Q: The target is the G domain of the tRNA modification GTPase MnmE from Acholeplasma laidlawii: GVKTVIVGRPNVGKSSLLNALLNEERAIVSDIAGTTRDTIDAFVNLDGVTLQLIDTAGIRDALDTIEKIGVDRSRKAIHEAELVLLVLDLSQKLTKEDEMLLTLTEHKNRIIIGNKKDLPSYLEIDTNVQISTLEKEGLSVLESEILKTLK

The starting design is an 82-residue minibinder: NRLIEELLEVVEQQKENEEKYDEESTKYDKEKRKAKKEGDDEKFEEAQRKTDEASEKYDEKFEELVKEFARLEAELQAEAAQ

The predicted pose of the binder on its target:
């Protein structure tokens, strides 16, 4: 499957997005038998394209490792990814962490996702897709954008 | 190793920084949504100011810890090269 990472600073809604993608009827497998990895990878099928969501443990649960400091963890996952889902908070101005993530991902296949569209927008840059994971808005548009980027 | 212990402390501090920010910003997001639903612009602006303040504190600490982590990592690599 296409190695896909969700990145973003705290409270942009990364875990909510992951959960929304996994709760779709086309989510198929959370584990693969015979691997050394546990439940940290998940698989989502979008119209025949399979995404392998990597580094999901960093989104759901904190891990006690040296590699868990913010941007450094993101660097490793971004390097391995074939698709980057960069989540920004539409209701806030860009932070320095956002700017670092934008720089780290600028040469990757990426989709910039603005979350929290249910709140007034203060974000200074354009996003490819605007969603609200809380109100379950824009997810079908995001899925279409993912398929367009990969095809 | 002292450098490894210092690296782990930086990681723990960033974890605490993230948790504090997540807790505060979640609270203020709820306040903003409630104020928007009630049409209370004054409460919305106050919640937004609190969000901005929390974000600034998070960014300041984040930058401090990223620089310290990079410094300690470089020292560890230099020791390993000897």
């Amino acid at each position: 499957g296409v190695k896909t990472v969700i990145v973003g600073r705290p409270n942009v809604g990364k875990s909510s997005l992951l959960n929304a993608l996994l709760n779709e009827e086309r989510a198929i497998v959370s584990d693969i038998a015979g691997t050394t990895r546990d439940t940290i990878d998940a698989f989502v099928n979008l119209d025949g394209v399979t995404l392998q969501l990597i580094d999901t443990a960093g989104i759901r649960d904190a891990l006690d490792t040296i590699e868990k400091i913010g941007v450094d963890r993101s660097r490793k996952a971004i390097h391995e990814a074939e698709l980057v889902l960069l989540v920004l908070d539409l209701s806030q101005k860009l932070t320095k962490e956002d700017e670092m993530l934008l720089t780290l991902t600028e040469h990757k296949n990426r989709i910039i996702i603005g979350n929290k569209k249910d709140l007034p927008s203060y974000l200074e840059i354009d996003t490819n897709v605007q969603i609200s994971t809380l109100e379950k808005e824009g997810l079908s548009v995001l899925e279409s954008e993912i398929l367009k980027t990969l095809k | 190793n002292r450098l490894i212990e210092e690296l782990l402390e930086v990681v723990e501090q960033q974890k605490e920084n993230e948790e504090k920010y997540d807790e505060e910003s979640t609270k203020y997001d709820k306040e903003k949504r409630k104020a928007k639903k009630e049409g209370d612009d004054e409460k919305f602006e106050e919640a937004q100011r609190k969000t901005d303040e929390a974000s600034e504190k998070y960014d300041e600490k984040f930058e401090e810890l990223v620089k310290e982590f990079a410094r300690l990592e470089a020292e560890l690599q230099a020791e390993a090269a000897q």

Where do they meet?

A: Two binder helices lie across a site made largely of target loops, including Arg9 to Asn11, Ile69, Gln92 and Lys116 to Tyr122, with Lys96 and Glu97 on a target helix. All structures and outcomes here are model predictions, untested by experiment.

Q: Take p.Tyr21His in the binder's first helix. The tyrosine hydrogen-bonds to target Arg9 and Gln92 and rests on Pro10.

A: Predicted binding is reduced. Histidine only grazes Arg9 and Pro10, probably because it is too short to make the tyrosine hydroxyl's bonds. The start remains the running best.

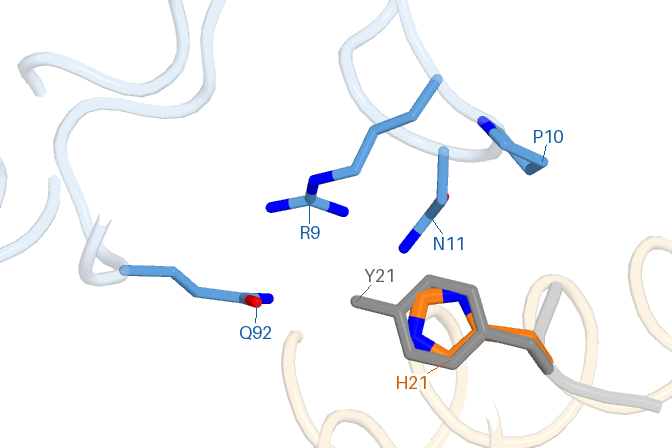
The p.Tyr21His change near target Arg9, Pro10, Asn11 and Gln92, with the old side chain gray, the new one orange and target residues blue. Each close-up shows one of several predicted models, with close polar atoms joined by dashes; the text goes by what most predictions agree on, which may be fewer bonds.

Q: What about p.Lys15Ala, on the same helix, where lysine has no stable target contact?

A: Predicted binding is essentially unchanged. Alanine makes no lasting contact either, so the lysine seems dispensable, but the change is not kept.

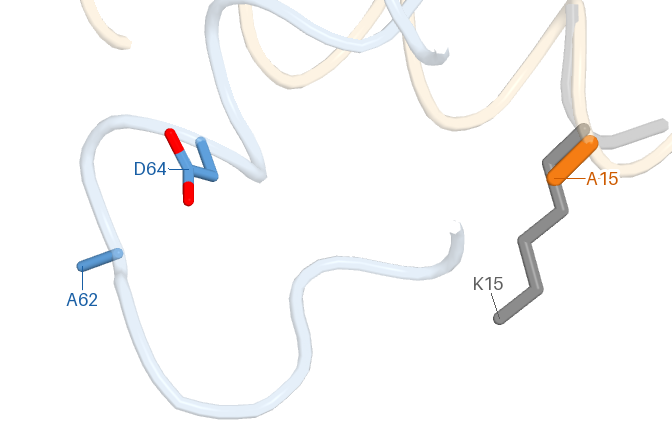
The p.Lys15Ala change near target Ala62 and Asp64.

Q: And p.Arg33Ile with p.Lys36Arg, further along? Arg33 forms a salt bridge with target Asp118 and lies against Leu119 and Leu134; Lys36 bonds to the Asp118 backbone.

A: This mutant is a much poorer predicted binder and is dropped. Arg36 retains the backbone bond, while Ile33 hardly reaches its three partners. That suggests position 33 is responsible, though the changes are not separated.

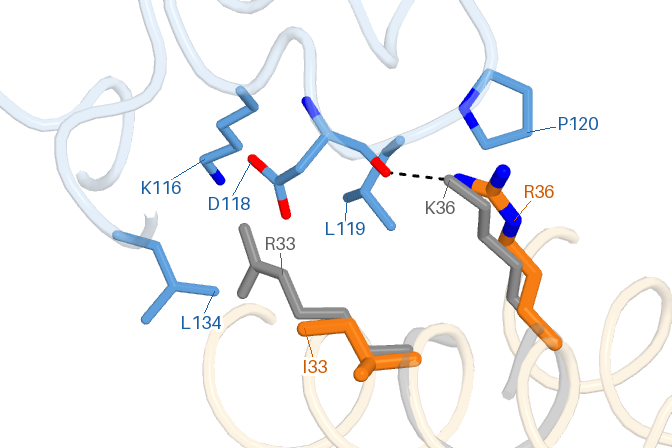
The p.Arg33Ile and p.Lys36Arg changes near target Asp118, Leu119 and Leu134.

Q: How does p.Lys15Met fare with p.Tyr58Arg? Lys15 has no regular partner; Tyr58, in the second helix, covers target Pro10 and hydrogen-bonds to Glu97.

A: Predicted binding is sharply reduced, and both are discarded. No reliable pose emerges, so new contacts are unknown. Since position 15 tolerates alanine, losing the ring against Pro10 is the likelier cause.

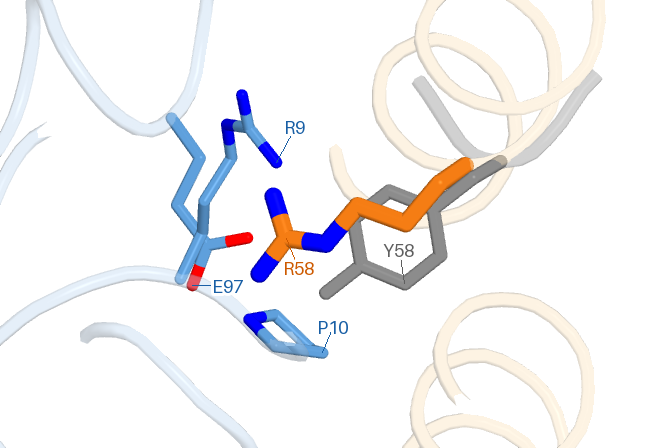
The p.Tyr58Arg change, overlaid on the earlier design's pose, near target Arg9, Pro10 and Glu97.

Q: Consider p.Asp22Asn with p.Glu63Leu, one on each helix. Asp22 skims target Asn11, and Glu63 leans on target Lys96.

A: Predicted binding is improved, making this the running best. Asn22 hydrogen-bonds to the Asn11 backbone, and Leu63 still contacts Lys96. An amide can donate a bond where aspartate cannot, and leucine may suit lysine's hydrocarbon stem; either could account for the gain.

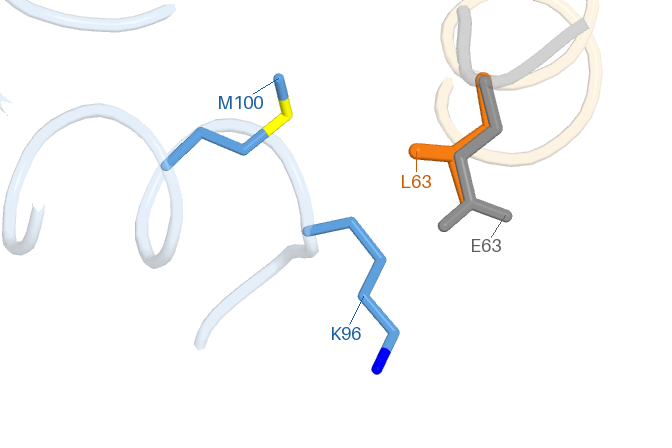
The p.Glu63Leu change near target Lys96 and Met100.

Q: What does p.Val66Ile do? This second-helix valine has no consistent target contact.

A: It leaves predicted binding about the same and is not retained. Isoleucine just brushes target Val71 and Met100, apparently too lightly to matter.

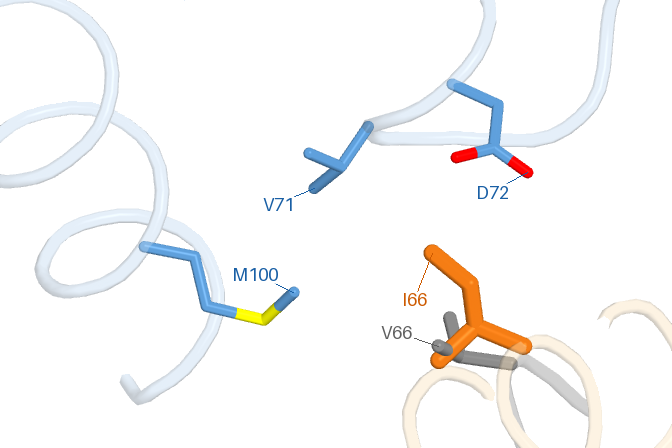
The p.Val66Ile change near target Val71, Asp72 and Met100.

Q: And p.Lys32Arg, where the first-helix lysine rests against target Leu119?

A: The mutant is a better predicted binder and becomes the running best. Arginine keeps the Leu119 contact and hydrogen-bonds to both the side chain and backbone of target Ser91. Its broad guanidinium group probably gains more there than it loses by approaching the positive target Lys116.

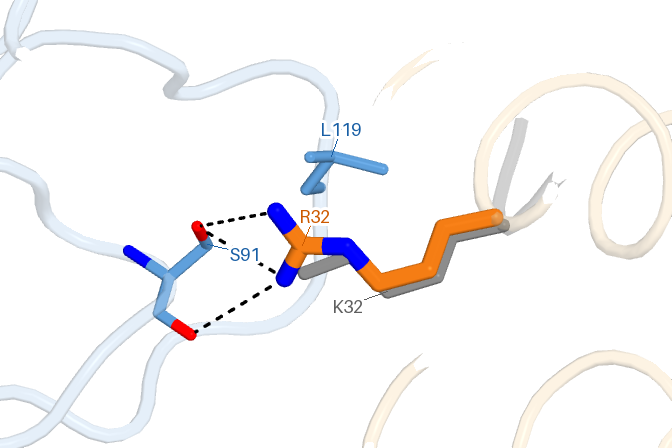
The p.Lys32Arg change near target Ser91 and Leu119.

Q: Take p.Asp52Thr with p.Ser55His, in the second helix. Both original residues lightly touch target Gln92, and Ser55 also grazes Arg9 and Thr95.

A: Predicted binding is greatly reduced, so neither stays. Thr52 remains peripheral, while His55 presses on Gln92, which loses its bond to binder Tyr21 and gains one to binder Thr51. The ring may crowd this spot, though its effect is not isolated.

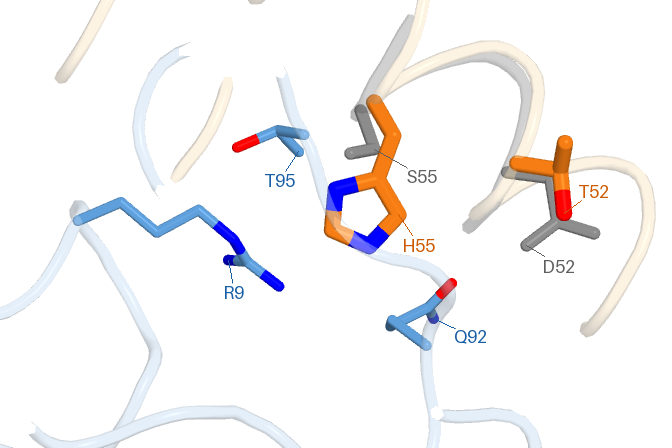
The p.Ser55His and p.Asp52Thr changes near target Arg9, Gln92 and Thr95.

Q: What happens with p.Lys15Arg, replacing the lysine that lacks a steady partner?

A: Predicted binding is effectively unchanged, and lysine stays. Arginine reaches the target's Leu63, but this contact seems to add little.

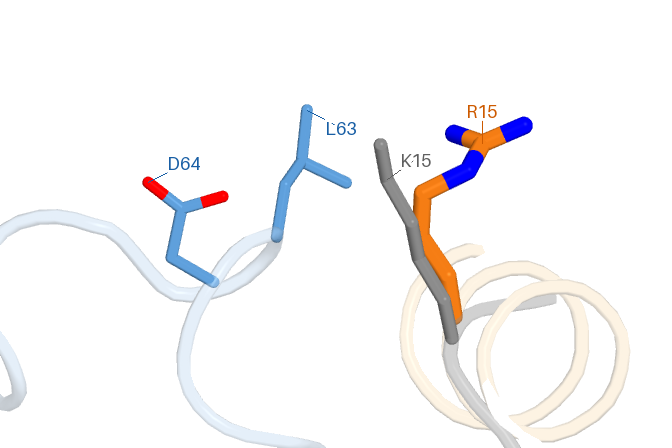
The p.Lys15Arg change near target Leu63 and Asp64.

Q: And p.Glu45Asp? This second-helix glutamate makes no sustained target contact.

A: It is an equivalent predicted binder and is not adopted. Aspartate keeps the charge and likewise finds no partner.

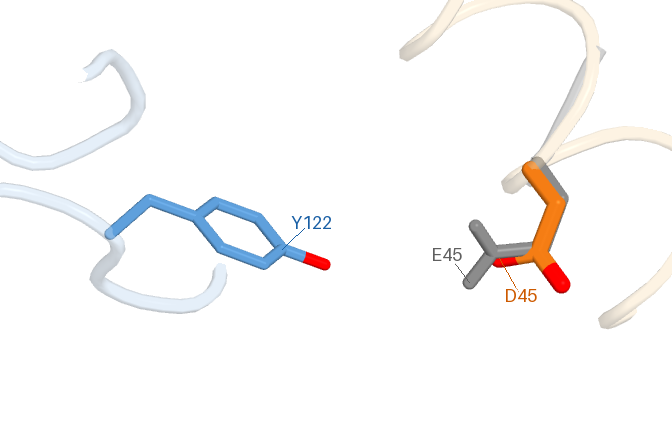
The p.Glu45Asp change near target Tyr122.

Q: How about p.Ser55Glu with p.Leu63His? Ser55 skims target Arg9, Gln92 and Thr95, while binder Leu63 lies on target Lys96.

A: The mutant is a poorer predicted binder and is set aside. Glu55 forms a salt bridge with Arg9 and a hydrogen bond with Gln92, and His63 still meets Lys96. However, binder Tyr21 loses its Gln92 bond and binder Arg32 its Ser91 backbone bond. The new contacts may displace better ones, or histidine may suit position 63 less well.

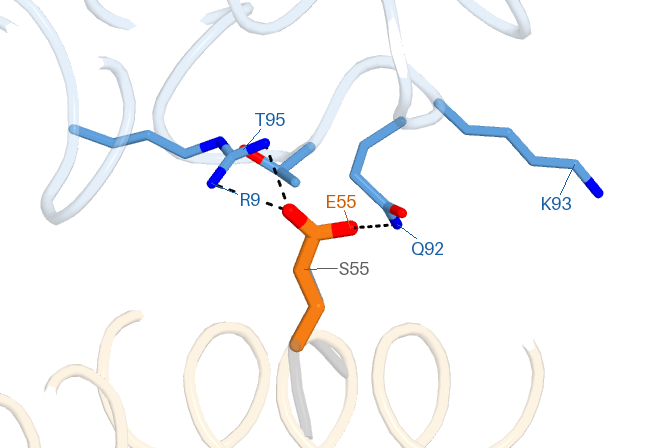
The p.Ser55Glu change near target Arg9, Gln92 and Thr95.

Q: What about p.Leu63Arg alone, again replacing the leucine against target Lys96?

A: Predicted binding is reduced, so leucine stays. Arginine also contacts Lys96, but presumably a positive side chain suits that lysine less than a nonpolar one does.

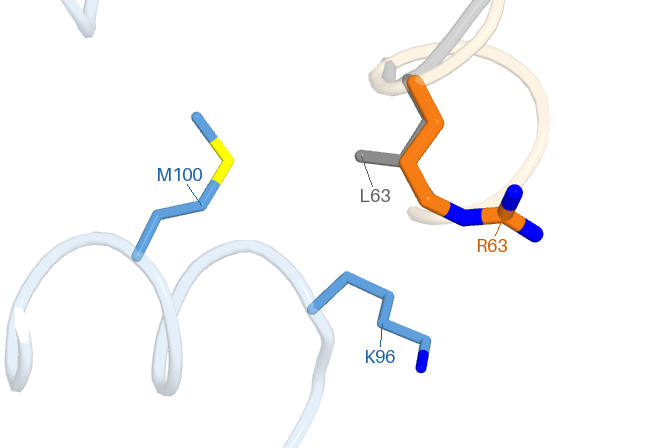
The p.Leu63Arg change near target Lys96 and Met100.

Q: And p.Val10Ile, early in the first helix, where valine only brushes target Ile69?

A: Predicted binding is about the same, and valine is retained. Isoleucine's contact is just as faint, despite its extra carbon.

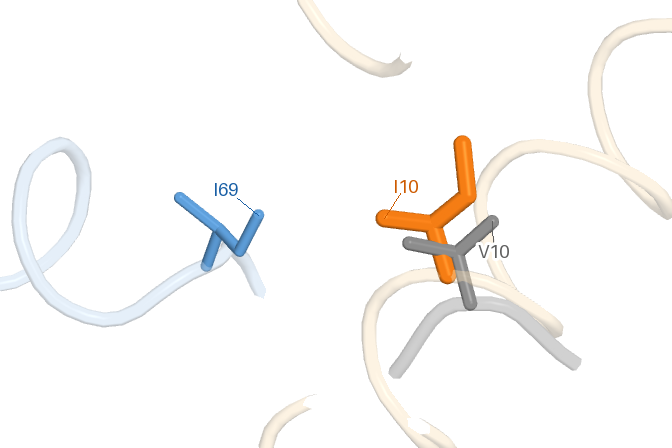
The p.Val10Ile change near target Ile69.

Q: Consider p.Ser55Thr with p.Phe69Tyr, both in the second helix. Ser55 sits loosely by target Arg9, Gln92 and Thr95; Phe69 covers target Ile66 through Ile69.

A: Predicted binding is improved, and this is now the running best. Thr55 nestles against Gln92 and hydrogen-bonds to it without displacing binder Tyr21. Tyr69 contacts just Lys68 and Ile69. Threonine's compact fit is a plausible reason, but the credit cannot be divided.

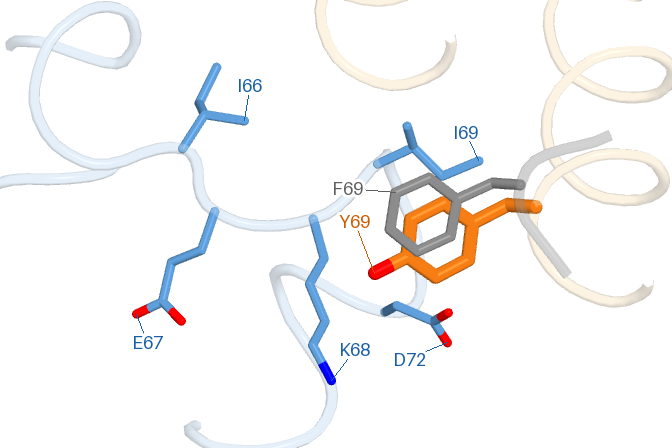
The p.Phe69Tyr change near target Ile66, Glu67, Lys68 and Ile69.

Q: On this background, what does p.Val10Ile do? The valine still just grazes target Ile69.

A: Again predicted binding is essentially unchanged, and the change is left out. Isoleucine seems too far from Ile69 to pack firmly.

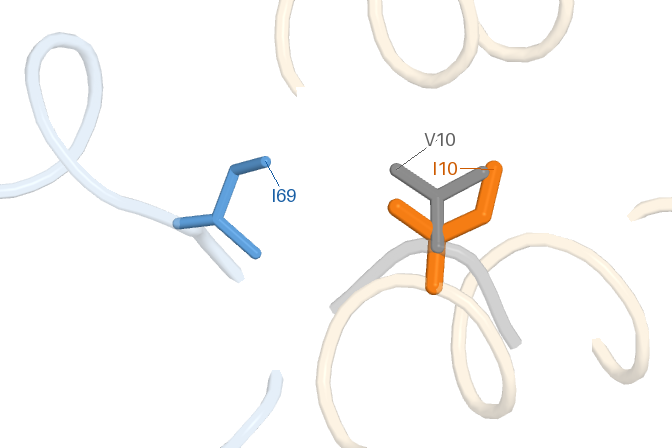
The p.Val10Ile change near target Ile69.

Q: And p.Arg32Asn? The arginine bonds to target Ser91, rests on Leu119 and sits near Lys116.

A: This is a poorer predicted binder, so arginine remains. Asparagine loses Ser91 and scarcely reaches Leu119. Length seems to matter more here than removing the like charge beside Lys116.

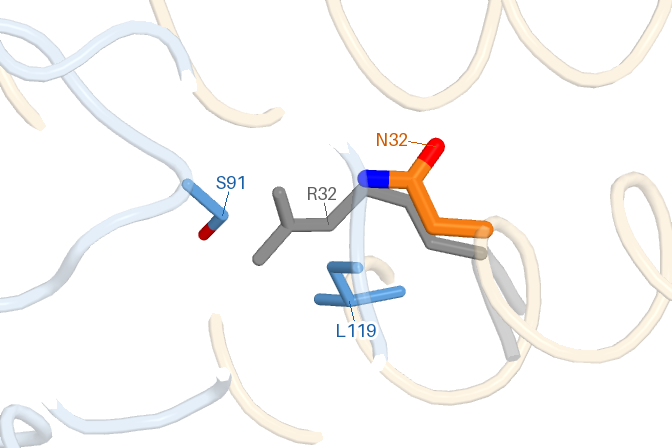
The p.Arg32Asn change near target Ser91 and Leu119.

Q: What about p.Arg33His, at the arginine that pairs with target Asp118 and lies on Leu119 and Leu134?

A: Predicted binding is roughly unchanged, and arginine is kept. Histidine hydrogen-bonds to Asp118 and contacts both leucines. Unlike isoleucine, it serves all three partners, suggesting that a salt bridge is not essential.

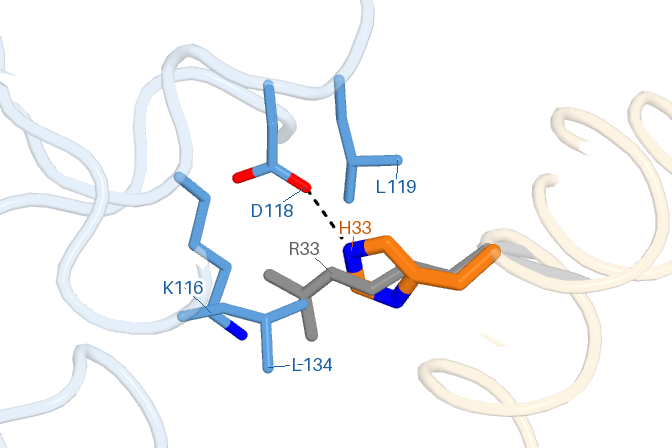
The p.Arg33His change near target Asp118, Leu119 and Leu134.

Q: Take p.Lys36His with p.Tyr69His. Lys36 bonds to the target's Asp118 backbone; Tyr69 rests on target Lys68 and Ile69.

A: The mutant is a comparable predicted binder and is not carried forward. His36 trades its bond for contact with target Pro120, while His69 keeps Ile69 and bonds to the target's Glu67 backbone. Gains and losses may cancel.

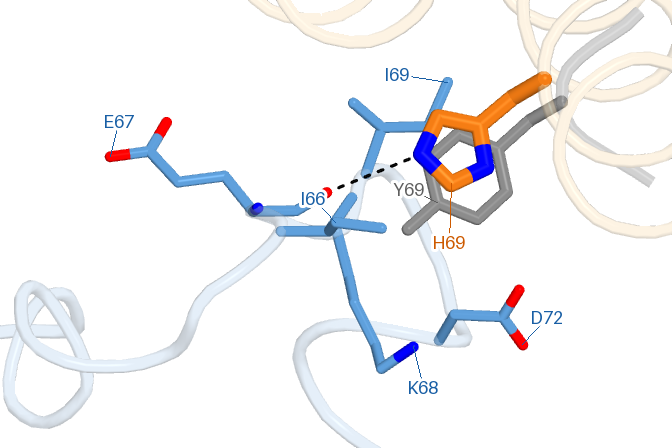
The p.Tyr69His change near target Glu67, Lys68 and Ile69.

Q: And p.Lys15Gln with p.Asn22His? Lys15 has no stable partner, and Asn22 now only skims target Pro10 and Asn11.

A: Predicted binding is about level, and neither is kept. Gln15 finds no partner and His22 merely brushes Asn11, so both positions appear marginal in this design.

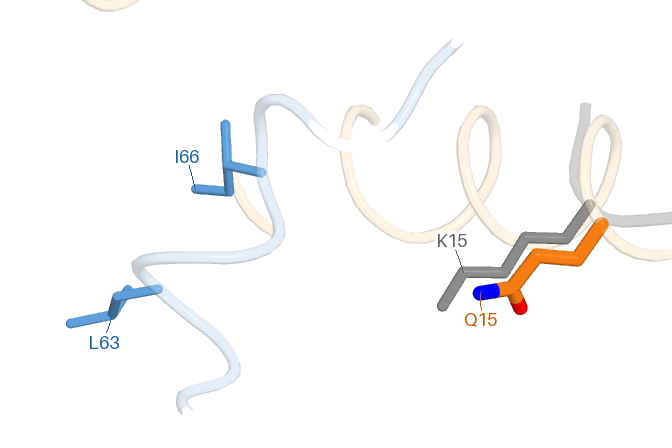
The p.Lys15Gln change near target Leu63 and Ile66.

Q: Which design is best overall?

A: The one combining p.Asp22Asn, p.Lys32Arg, p.Ser55Thr, p.Glu63Leu and p.Phe69Tyr. It is a much better predicted binder than the start, with a confidently modelled interface: NRLIEELLEVVEQQKENEEKYNEESTKYDKERRKAKKEGDDEKFEEAQRKTDEATEKYDEKFLELVKEYARLEAELQAEAAQ

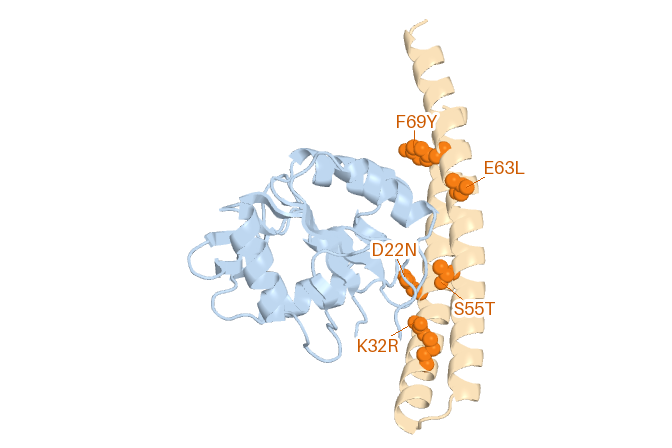
The whole final complex, with the target pale blue, the binder pale orange and side chains differing from the start as orange spheres.

Q: What does this target want from a binder?

A: The predictions favor tyrosine at binder position 21, and probably 58, resting on target Pro10 while hydrogen-bonding to Arg9 and Gln92 or to Glu97, respectively. They favor arginine at 32, reaching target Ser91 and Leu119, and arginine or histidine at 33, engaging target Asp118 and the nearby leucines. Leucine at 63 suits target Lys96. Judging from paired changes, 55 prefers a small polar residue such as threonine beside target Gln92, and 69 accepts several rings against target Ile69.

They disfavor shortening 21 or 32 and placing arginine at 63. Less certainly, they argue against isoleucine at 33, arginine at 58, and larger residues at 55 that cost Tyr21 its bond to target Gln92. Small adjustments at binder positions 10, 15, 45 and 66 offer little predicted gain.